# Designing a minibinder against a putative pre-16S rRNA nuclease

The target is a putative pre-16S rRNA nuclease from Pseudomonadota.

Target sequence: MKLVMPETFLAFDFGTKYIGIAVGQAITQTATPLITLKARQGIPQWDQVQKIITEWEPHGLVVGLALQPDGSDSATSLKARQFGDSLRKRFKLPVHFVEERLTSVAASHILKQQHHYSKDTDSDAMAAAIILESFLNRTKEFSLHATPQSTV

Starting binder sequence: HMSPADRERYAELEIEYRALADVFLLPHRDLVRLHRENKNDGEEKREIARVEAKSAAVMERINELRQMMEALQ

The predicted pose of the binder on its target:
Amino acid sequence: MKLVMPETFLAFDFGTKYIGIAVGQAITQTATPLITLKARQGIPQWDQVQKIITEWEPHGLVVGLALQPDGSDSATSLKARQFGDSLRKRFKLPVHFVEERLTSVAASHILKQQHHYSKDTDSDAMAAAIILESFLNRTKEFSLHATPQSTV
Amino acid sequence: HMSPADRERYAELEIEYRALADVFLLPHRDLVRLHRENKNDGEEKREIARVEAKSAAVMERINELRQMMEALQ
């Protein structure tokens, strides 16, 4: 049987002190928290990020954006975009941004209940998993209703 | 729209589905490592075959669960 490797993604819950990381696959539309890295002013130790990317060889990267209620950038989301830009330049992988909306907070709570994660699970890494599942599910929903010009 | 009984059954199936999806990550990581090592010998070929067989078995069960969950919706 010929090897077929499913599309695998890493997602990042960006913060200036901590960056949560999760991994997930398009075929299952699920994500699993991995680890949280320390950051200084939103800058991680890039060799640690490289090790994770080497381990998983993802097809793409996902970064959460904590936008303001009106959809404009916050100070944190501007830094998240810079972080995503650094990911793209350093690792030459596609980077997708996912909006973290308040309606997603309610869905995130429900998702945590369905995942049965314990309280000792890293909350930053869990947030990254929620971001990634939002991305994976949005891609499916988008494909079901997409027009031919809806590629990005 | 699901009945209460169907919702409960769906939730049970989803728990197993998510557990298997976590397990399915491991063959992917193993194959990435084997590809990076690139030994290209008989021992590596046998290990790749074992990992591929495990991956196929897990995906077969995942597909069964997906079908059962779809049938409830």
């Amino acid at each position: 049987m010929k090897l077929v490797m499913p599309e695998t993604f890493l997602a990042f819950d960006f913060g200036t002190k901590y960056i949560g990381i999760a991994v997930g696959q398009a075929i299952t539309q699920t994500a699993t928290p991995l680890i949280t890295l320390k950051a200084r002013q939103g800058i991680p130790q890039w060799d640690q990020v490289q090790k994770i990317i080497t381990e998983w060889e993802p097809h793409g990267l996902v970064v959460g954006l904590a936008l303001q209620p009106d959809g404009s950038d916050s100070a944190t989301s501007l830094k998240a975009r810079q972080f995503g830009d650094s990911l793209r330049k350093r690792f030459k992988l596609p980077v997708h941004f996912v909006e973290e909306r308040l309606t997603s907070v309610a869905a995130s709570h429900i998702l945590k209940q369905q995942h049965h994660y314990s309280k000792d699970t890293d909350s930053d890494a869990m947030a990254a998993a929620i971001i990634l599942e939002s991305f994976l599910n949005r891609t499916k929903e988008f494909s079901l209703h997409a027009t031919p010009q809806s590629t990005v | 729209h699901m009945s209460p009984a169907d919702r409960e059954r769906y939730a049970e199936l989803e728990i197993e589905y998510r557990a298997l999806a976590d397990v399915f990550l491991l063959p992917h990581r193993d194959l990435v490592r084997l590809h990076r090592e690139n030994k290209n010998d008989g021992e590596e070929k046998r290990e790749i075959a074992r990992v591929e067989a495990k991956s196929a078995a897990v995906m077969e069960r995942i597909n069964e669960l997906r079908q059962m969950m779809e049938a409830l919706q």

All structures and changes in binding described here come from computation, not experiment.

Trial 1. The binder mutations Asp22→His/Met59→Ile are predicted to diminish binding greatly. In helix 1, Asp22 hydrogen-bonds to target Thr32, which histidine only grazes. In helix 2, isoleucine keeps methionine's contact with target Ile27. The lost hydrogen bond is a plausible cause, though neither mutation is tested alone. The starting design stays.

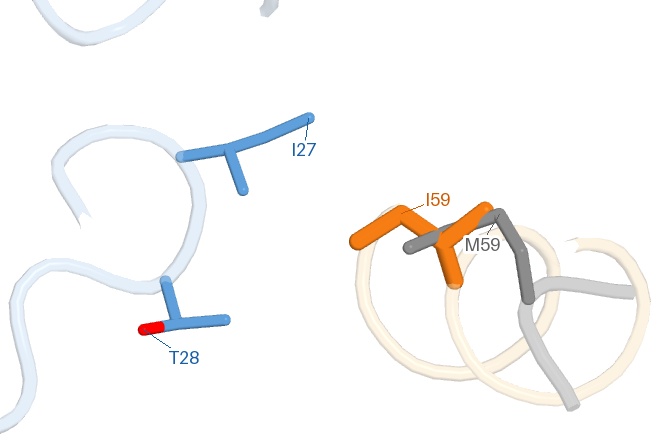
Met59→Ile near target Ile27 and Thr28, with the old side chain gray, the new one orange and target residues blue. The close-ups each come from a single predicted structure, whose polar contacts are dashed; the text goes by what most predictions agree on, which may be fewer bonds.

Trial 2. With Asp22→Asn/Leu25→Ala/Val32→Glu, predicted affinity decreases sharply. Binder Leu25 normally lies against target Val23, Gln25 and Trp56, and binder Val32 against target Trp56 and Glu57. The variant cannot be placed reliably, so its contacts are unknown. Alanine may leave a cavity, while glutamate may be repelled by the target's Glu57.

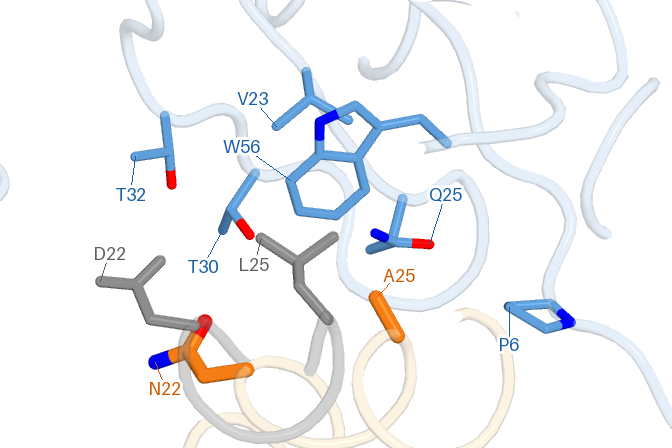
Leu25→Ala and Asp22→Asn, with target Val23, Gln25, Thr32 and Trp56.

Trial 3. Leu20→Ala/His28→Tyr/His35→Asn is predicted to boost binding greatly. Binder His28 touches target Thr8 and Trp56, hydrogen-bonding to the former and to the latter's backbone. Tyrosine gives up the Thr8 bond but adds packing against target Met5 and Pro6 and a bond to the backbone of target Glu57. Its longer reach probably explains the gain, since binder positions 20 and 35 make no lasting contact before or after, although indirect effects are possible. All three mutations carry forward.

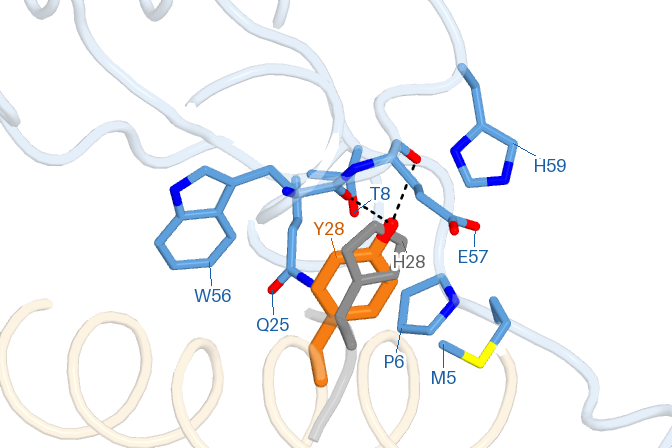
His28→Tyr among target Met5, Pro6, Thr8, Trp56 and Glu57.

Trial 4. Tyr17→Arg/Arg18→Lys/Arg36→Lys is expected to reduce affinity substantially relative to the best design so far. Binder Arg17 hydrogen-bonds to target Thr28 and Thr30 but lacks tyrosine's packing against them. Binder Lys18 meets target Thr30 instead of Ile110, Leu111 and Gln114. The lysines preserve salt bridges to target Glu133 and Glu57, suggesting that shape matters as well as charge.

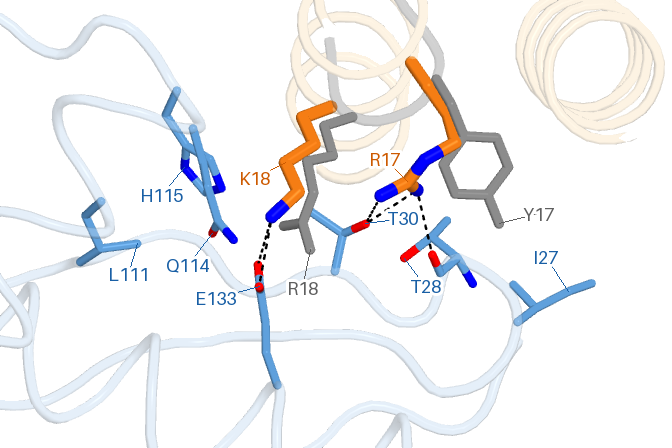
Arg18→Lys and Tyr17→Arg, with target Thr28, Thr30, Gln114 and Glu133.

Trial 5. After Pro27→Leu/Glu52→Ile, predicted affinity increases. Binder position 52, in helix 2, still rests on target Leu3, but now offers that nonpolar residue a nonpolar partner. Binder position 27 has no stable target contact in either form, though removing proline may steady helix 1. Either mutation could be responsible. Both are kept, even though binder Asp22 loses its packing against target Thr32.

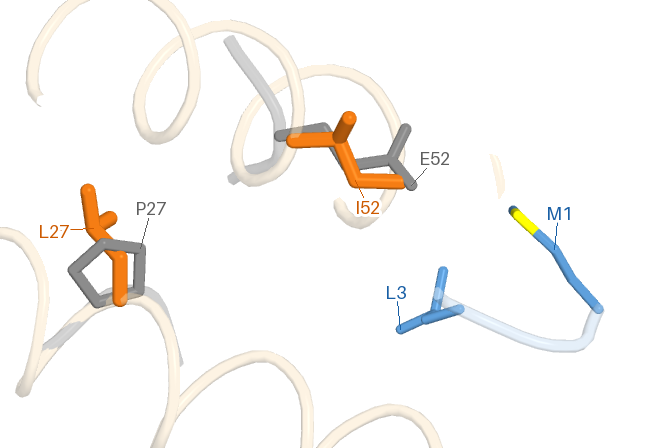
Glu52→Ile and Pro27→Leu, with target Met1 and Leu3.

Trial 6. Arg18→Asp/Leu25→Val/Arg36→His brings a large decrease in predicted affinity. In the best design so far, Arg18 hydrogen-bonds to target Gln114 and His115 and forms a salt bridge with target Glu133. No dependable pose emerges for the variant. Aspartate would plausibly repel that glutamate, while the other mutations shorten side chains that reach target Trp56 and Thr54.

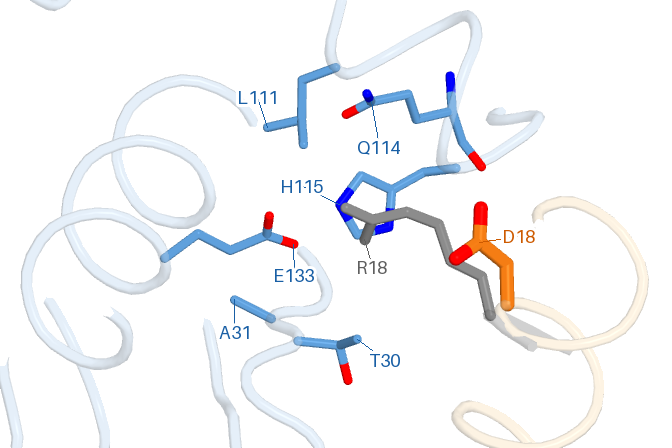
Arg18→Asp overlaid on the earlier design's pose, near target Gln114, His115 and Glu133.

Trial 7. Ala21→Val/Leu31→Val/Ile48→Arg is predicted to diminish binding. Binder Val21 still touches target Thr28 and Thr30, but neighbouring Tyr17 loses its packing there, perhaps through crowding. Binder Val31 keeps target Met5 but loses Leu3, and binder Arg48 gives up isoleucine's contact with target Met1. New hydrogen bonds from binder Tyr17 and Arg18 apparently do not compensate.

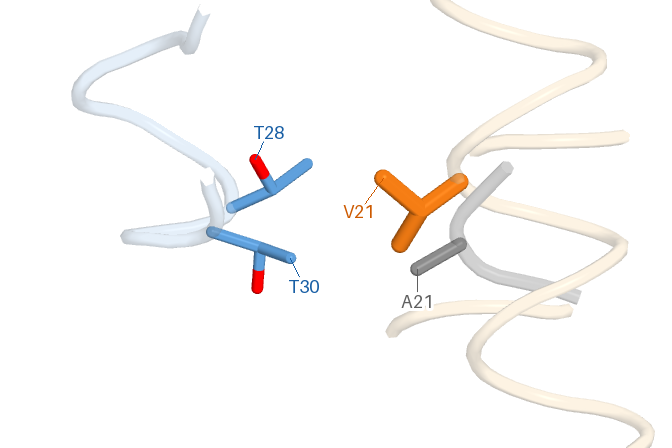
Ala21→Val beside target Thr28 and Thr30.

Trial 8. With Arg18→Gln/Leu25→Tyr/Val32→Phe, predicted affinity decreases steeply. The modelled placement is too uncertain to give new contacts. Neutral glutamine cannot replace the salt bridge to target Glu133, and the aromatic rings may be too bulky for the spaces that leucine and valine fill beside target Trp56.

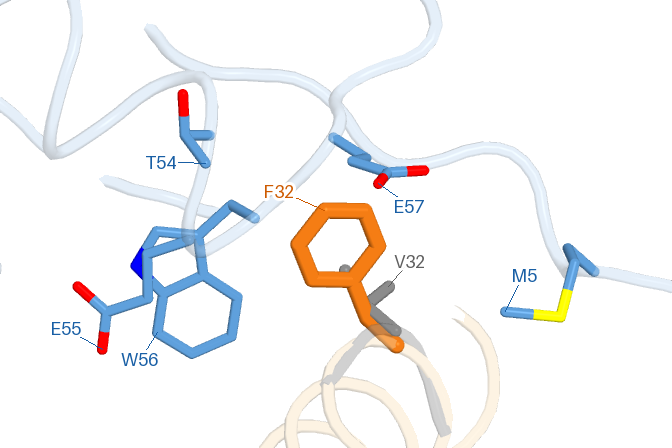
Val32→Phe overlaid on the earlier design's pose, near target Met5, Trp56 and Glu57.

Trial 9. Arg18→Leu/Arg36→Ala is expected to reduce affinity greatly. Binder position 18 trades its polar links to target Gln114, His115 and Glu133 for packing against His116. Binder Ala36 loses arginine's packing and backbone hydrogen bond at target Thr54. The binder also shifts, suggesting that these arginines help anchor opposite ends of the binding face.

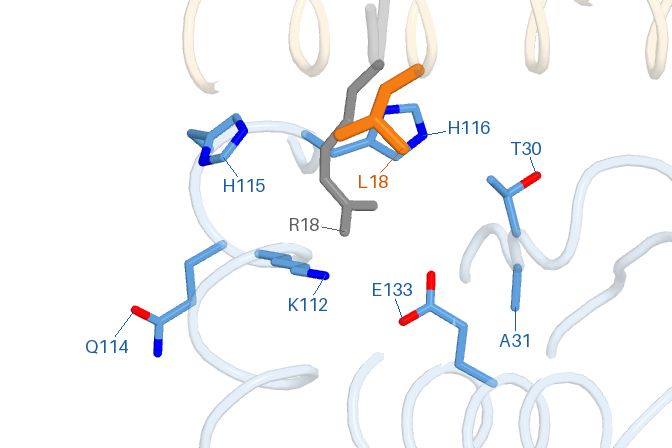
Arg18→Leu with target Gln114, His115, His116 and Glu133.

Trial 10. Ile15→Gly/Phe24→Trp/Leu25→Asp is predicted to diminish binding severely, and the variant has no trustworthy pose. Aspartate would bring a charge to the largely nonpolar patch at target Val23 and Trp56, where shedding water would be costly. Glycine may loosen helix 1, and tryptophan may disturb phenylalanine's fit against target Pro6 and Gln25.

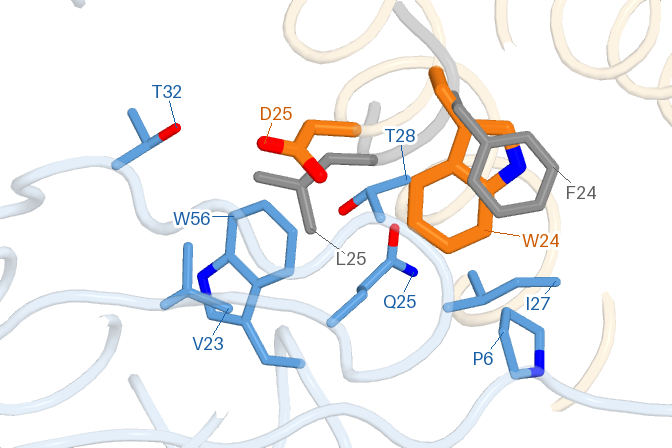
Phe24→Trp and Leu25→Asp overlaid on the earlier design's pose, with target Pro6, Val23, Gln25 and Trp56.

Trial 11. For Tyr17→Trp/Tyr28→Phe/Arg36→His, predicted affinity decreases sharply. Binder Phe28 keeps tyrosine's packing but, lacking the hydroxyl, loses the bonds to the backbone of target Trp56 and Glu57. Binder Trp17 and His36 likewise lose backbone bonds to target Thr28 and Thr54, although the histidine gains a bond to target Glu57. Ring packing seems a poor substitute for these backbone links.

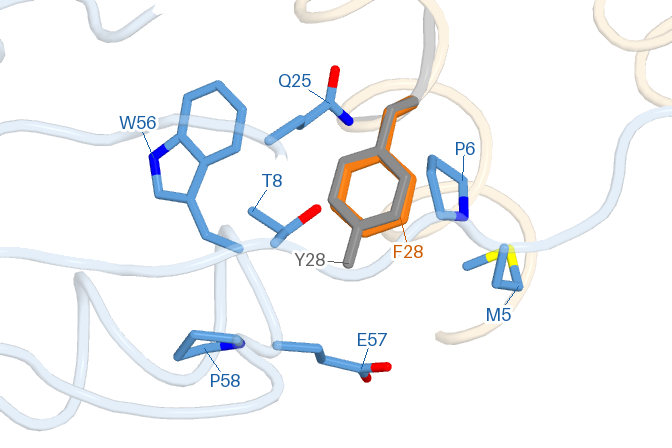
Tyr28→Phe among target Met5, Pro6, Thr8, Trp56 and Glu57.

Trial 12. Tyr17→Phe/Arg36→Pro is expected to reduce affinity substantially. No reliable complex is obtained, so the explanation rests on chemistry. Phenylalanine lacks the hydroxyl that can bond to the backbone of target Thr28. Proline cannot donate a hydrogen bond to target Thr54 and may distort helix 1.

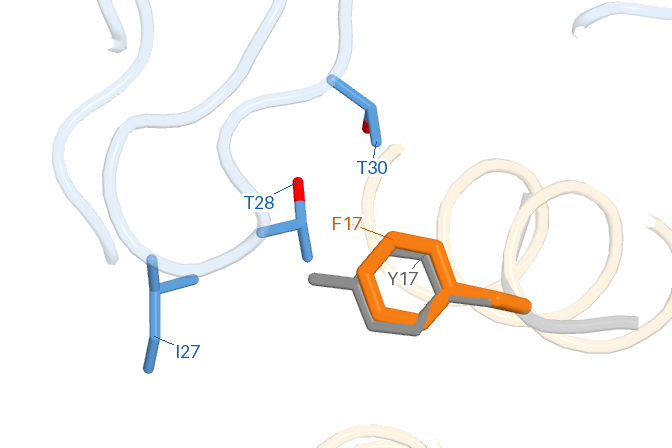
Tyr17→Phe overlaid on the earlier design's pose, near target Ile27, Thr28 and Thr30.

Trial 13. Ile15→Leu/Phe24→Trp decreases predicted affinity. Binder position 15 goes from brushing target His116 to resting on Gln114. Binder Trp24 keeps target Pro6 but replaces packing against Gln25 with a hydrogen bond, and binder Ile48 loses target Met1. With gains and losses mixed, the contacts give no clear explanation.

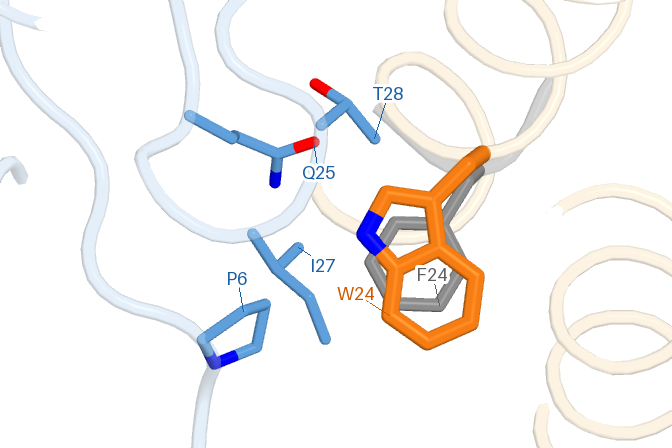
Phe24→Trp beside target Pro6, Gln25, Ile27 and Thr28.

Trial 14. Leu25→Phe/Tyr28→Phe/Val32→Ser is predicted to diminish binding greatly. Binder Phe25 retains leucine's partners, but Phe28 again loses the backbone hydrogen bonds, this time along with contact to target Thr8. The binder's small, polar Ser32 leaves target Trp56 and Glu57 and only skims Met5. These combined losses probably account for the decline.

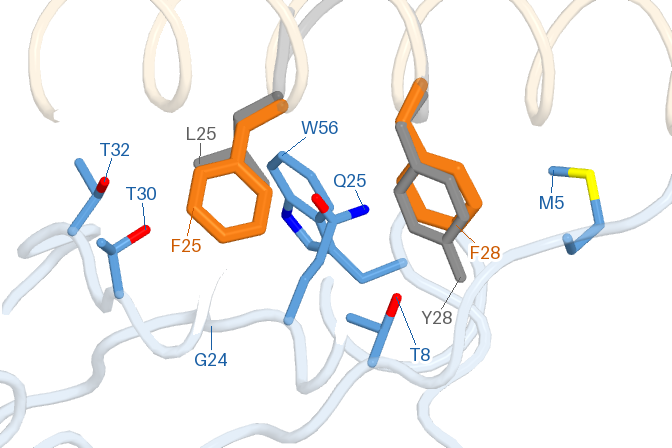
Tyr28→Phe and Leu25→Phe, with target Met5, Thr8, Gln25 and Trp56.

Trial 15. Ile15→Thr/Tyr28→Val/Arg29→Met is expected to reduce affinity. Binder Thr15 makes no lasting contact, Val28 reaches only target Pro6, and binder Met29 keeps target Trp56 but loses the salt bridge to Glu55. New contacts elsewhere, including a salt bridge from binder Arg36 to target Glu57, may cushion the loss.

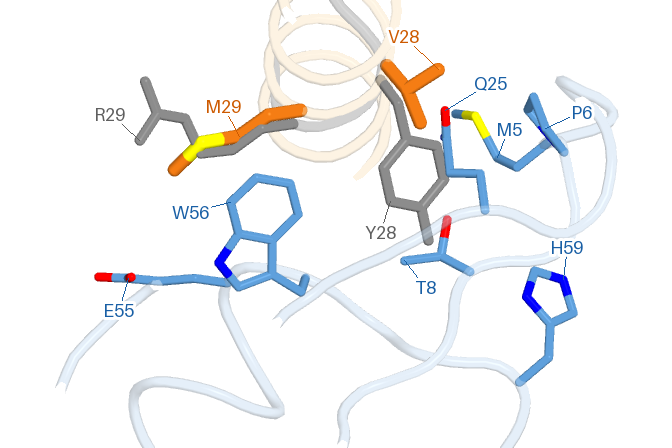
Tyr28→Val and Arg29→Met, with target Pro6, Glu55 and Trp56.

Trial 16. With Tyr28→Asn/Arg66→Trp, predicted affinity decreases greatly, and the binder's placement becomes uncertain. Asparagine is probably too short to span target Met5, Pro6 and Trp56 as tyrosine does. In helix 2, tryptophan may forfeit arginine's hydrogen bond to the backbone of target Ile27.

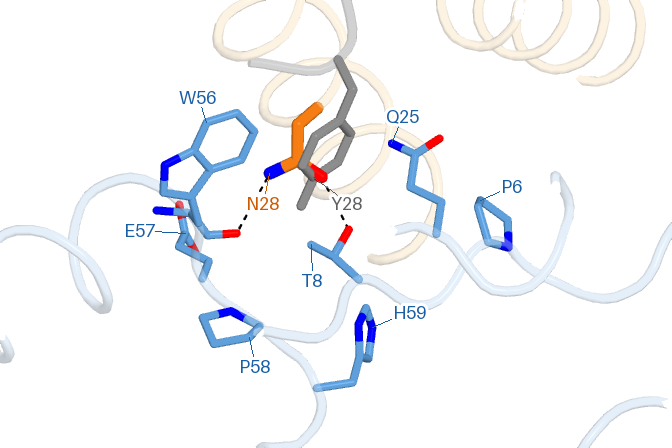
Tyr28→Asn overlaid on the earlier design's pose, near target Pro6, Thr8, Trp56 and Glu57.

Trial 17. Tyr17→Thr/Phe24→Leu/Arg36→Pro is predicted to diminish binding severely. Binder positions 17 and 36 lose their hold on target Thr28, Thr30 and Thr54. Binder Leu24 leaves target Pro6 and merely grazes Gln25, Ile27 and Thr28. Added contacts between binder Arg66 and target Thr28 appear insufficient to offset this.

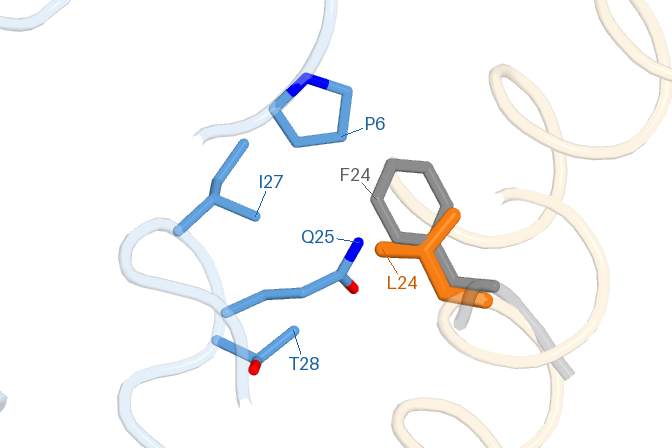
Phe24→Leu beside target Pro6, Gln25, Ile27 and Thr28.

The best design overall comes from trial 5 and carries Leu20→Ala/Pro27→Leu/His28→Tyr/His35→Asn/Glu52→Ile. Together these mutations are expected to enhance affinity greatly over the start, and the interface is predicted with confidence.

Final binder sequence: HMSPADRERYAELEIEYRAAADVFLLLYRDLVRLNRENKNDGEEKREIARVIAKSAAVMERINELRQMMEALQ

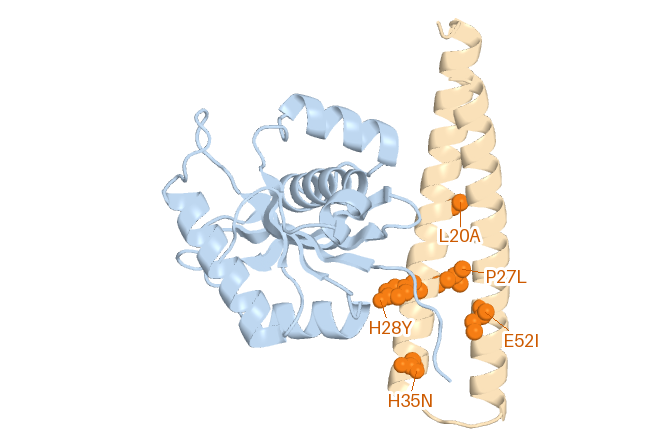
The final complex, with the target pale blue, the binder pale orange and side chains that differ from the start as orange spheres.

Against this target, the predictions favor a binder whose first helix carries most of the interface. At its centre, they favor tyrosine at position 28, combining ring packing with hydrogen bonds to the target backbone. Aliphatic Leu25 and Val32 suit the surface around the target's Trp56, while binder positions 24 and 21 appear to suit phenylalanine and a small alanine. Nonpolar binder residues at 31, 48 and 52 cover the target's Met1, Leu3 and Met5.

Around this core, the predictions favor keeping the binder's polar anchors: Tyr17, Arg36 and Arg66 for backbone hydrogen bonds, Asp22 for its bond to target Thr32, and binder Arg18 and Arg29 for salt bridges to target Glu133 and Glu55. Because every trial combines mutations, each preference is an inference. Taken together, the predictions argue against removing the tyrosine hydroxyls, replacing the anchoring arginines, putting proline at binder position 36, or changing the size or charge of the side chains at 25 and 32.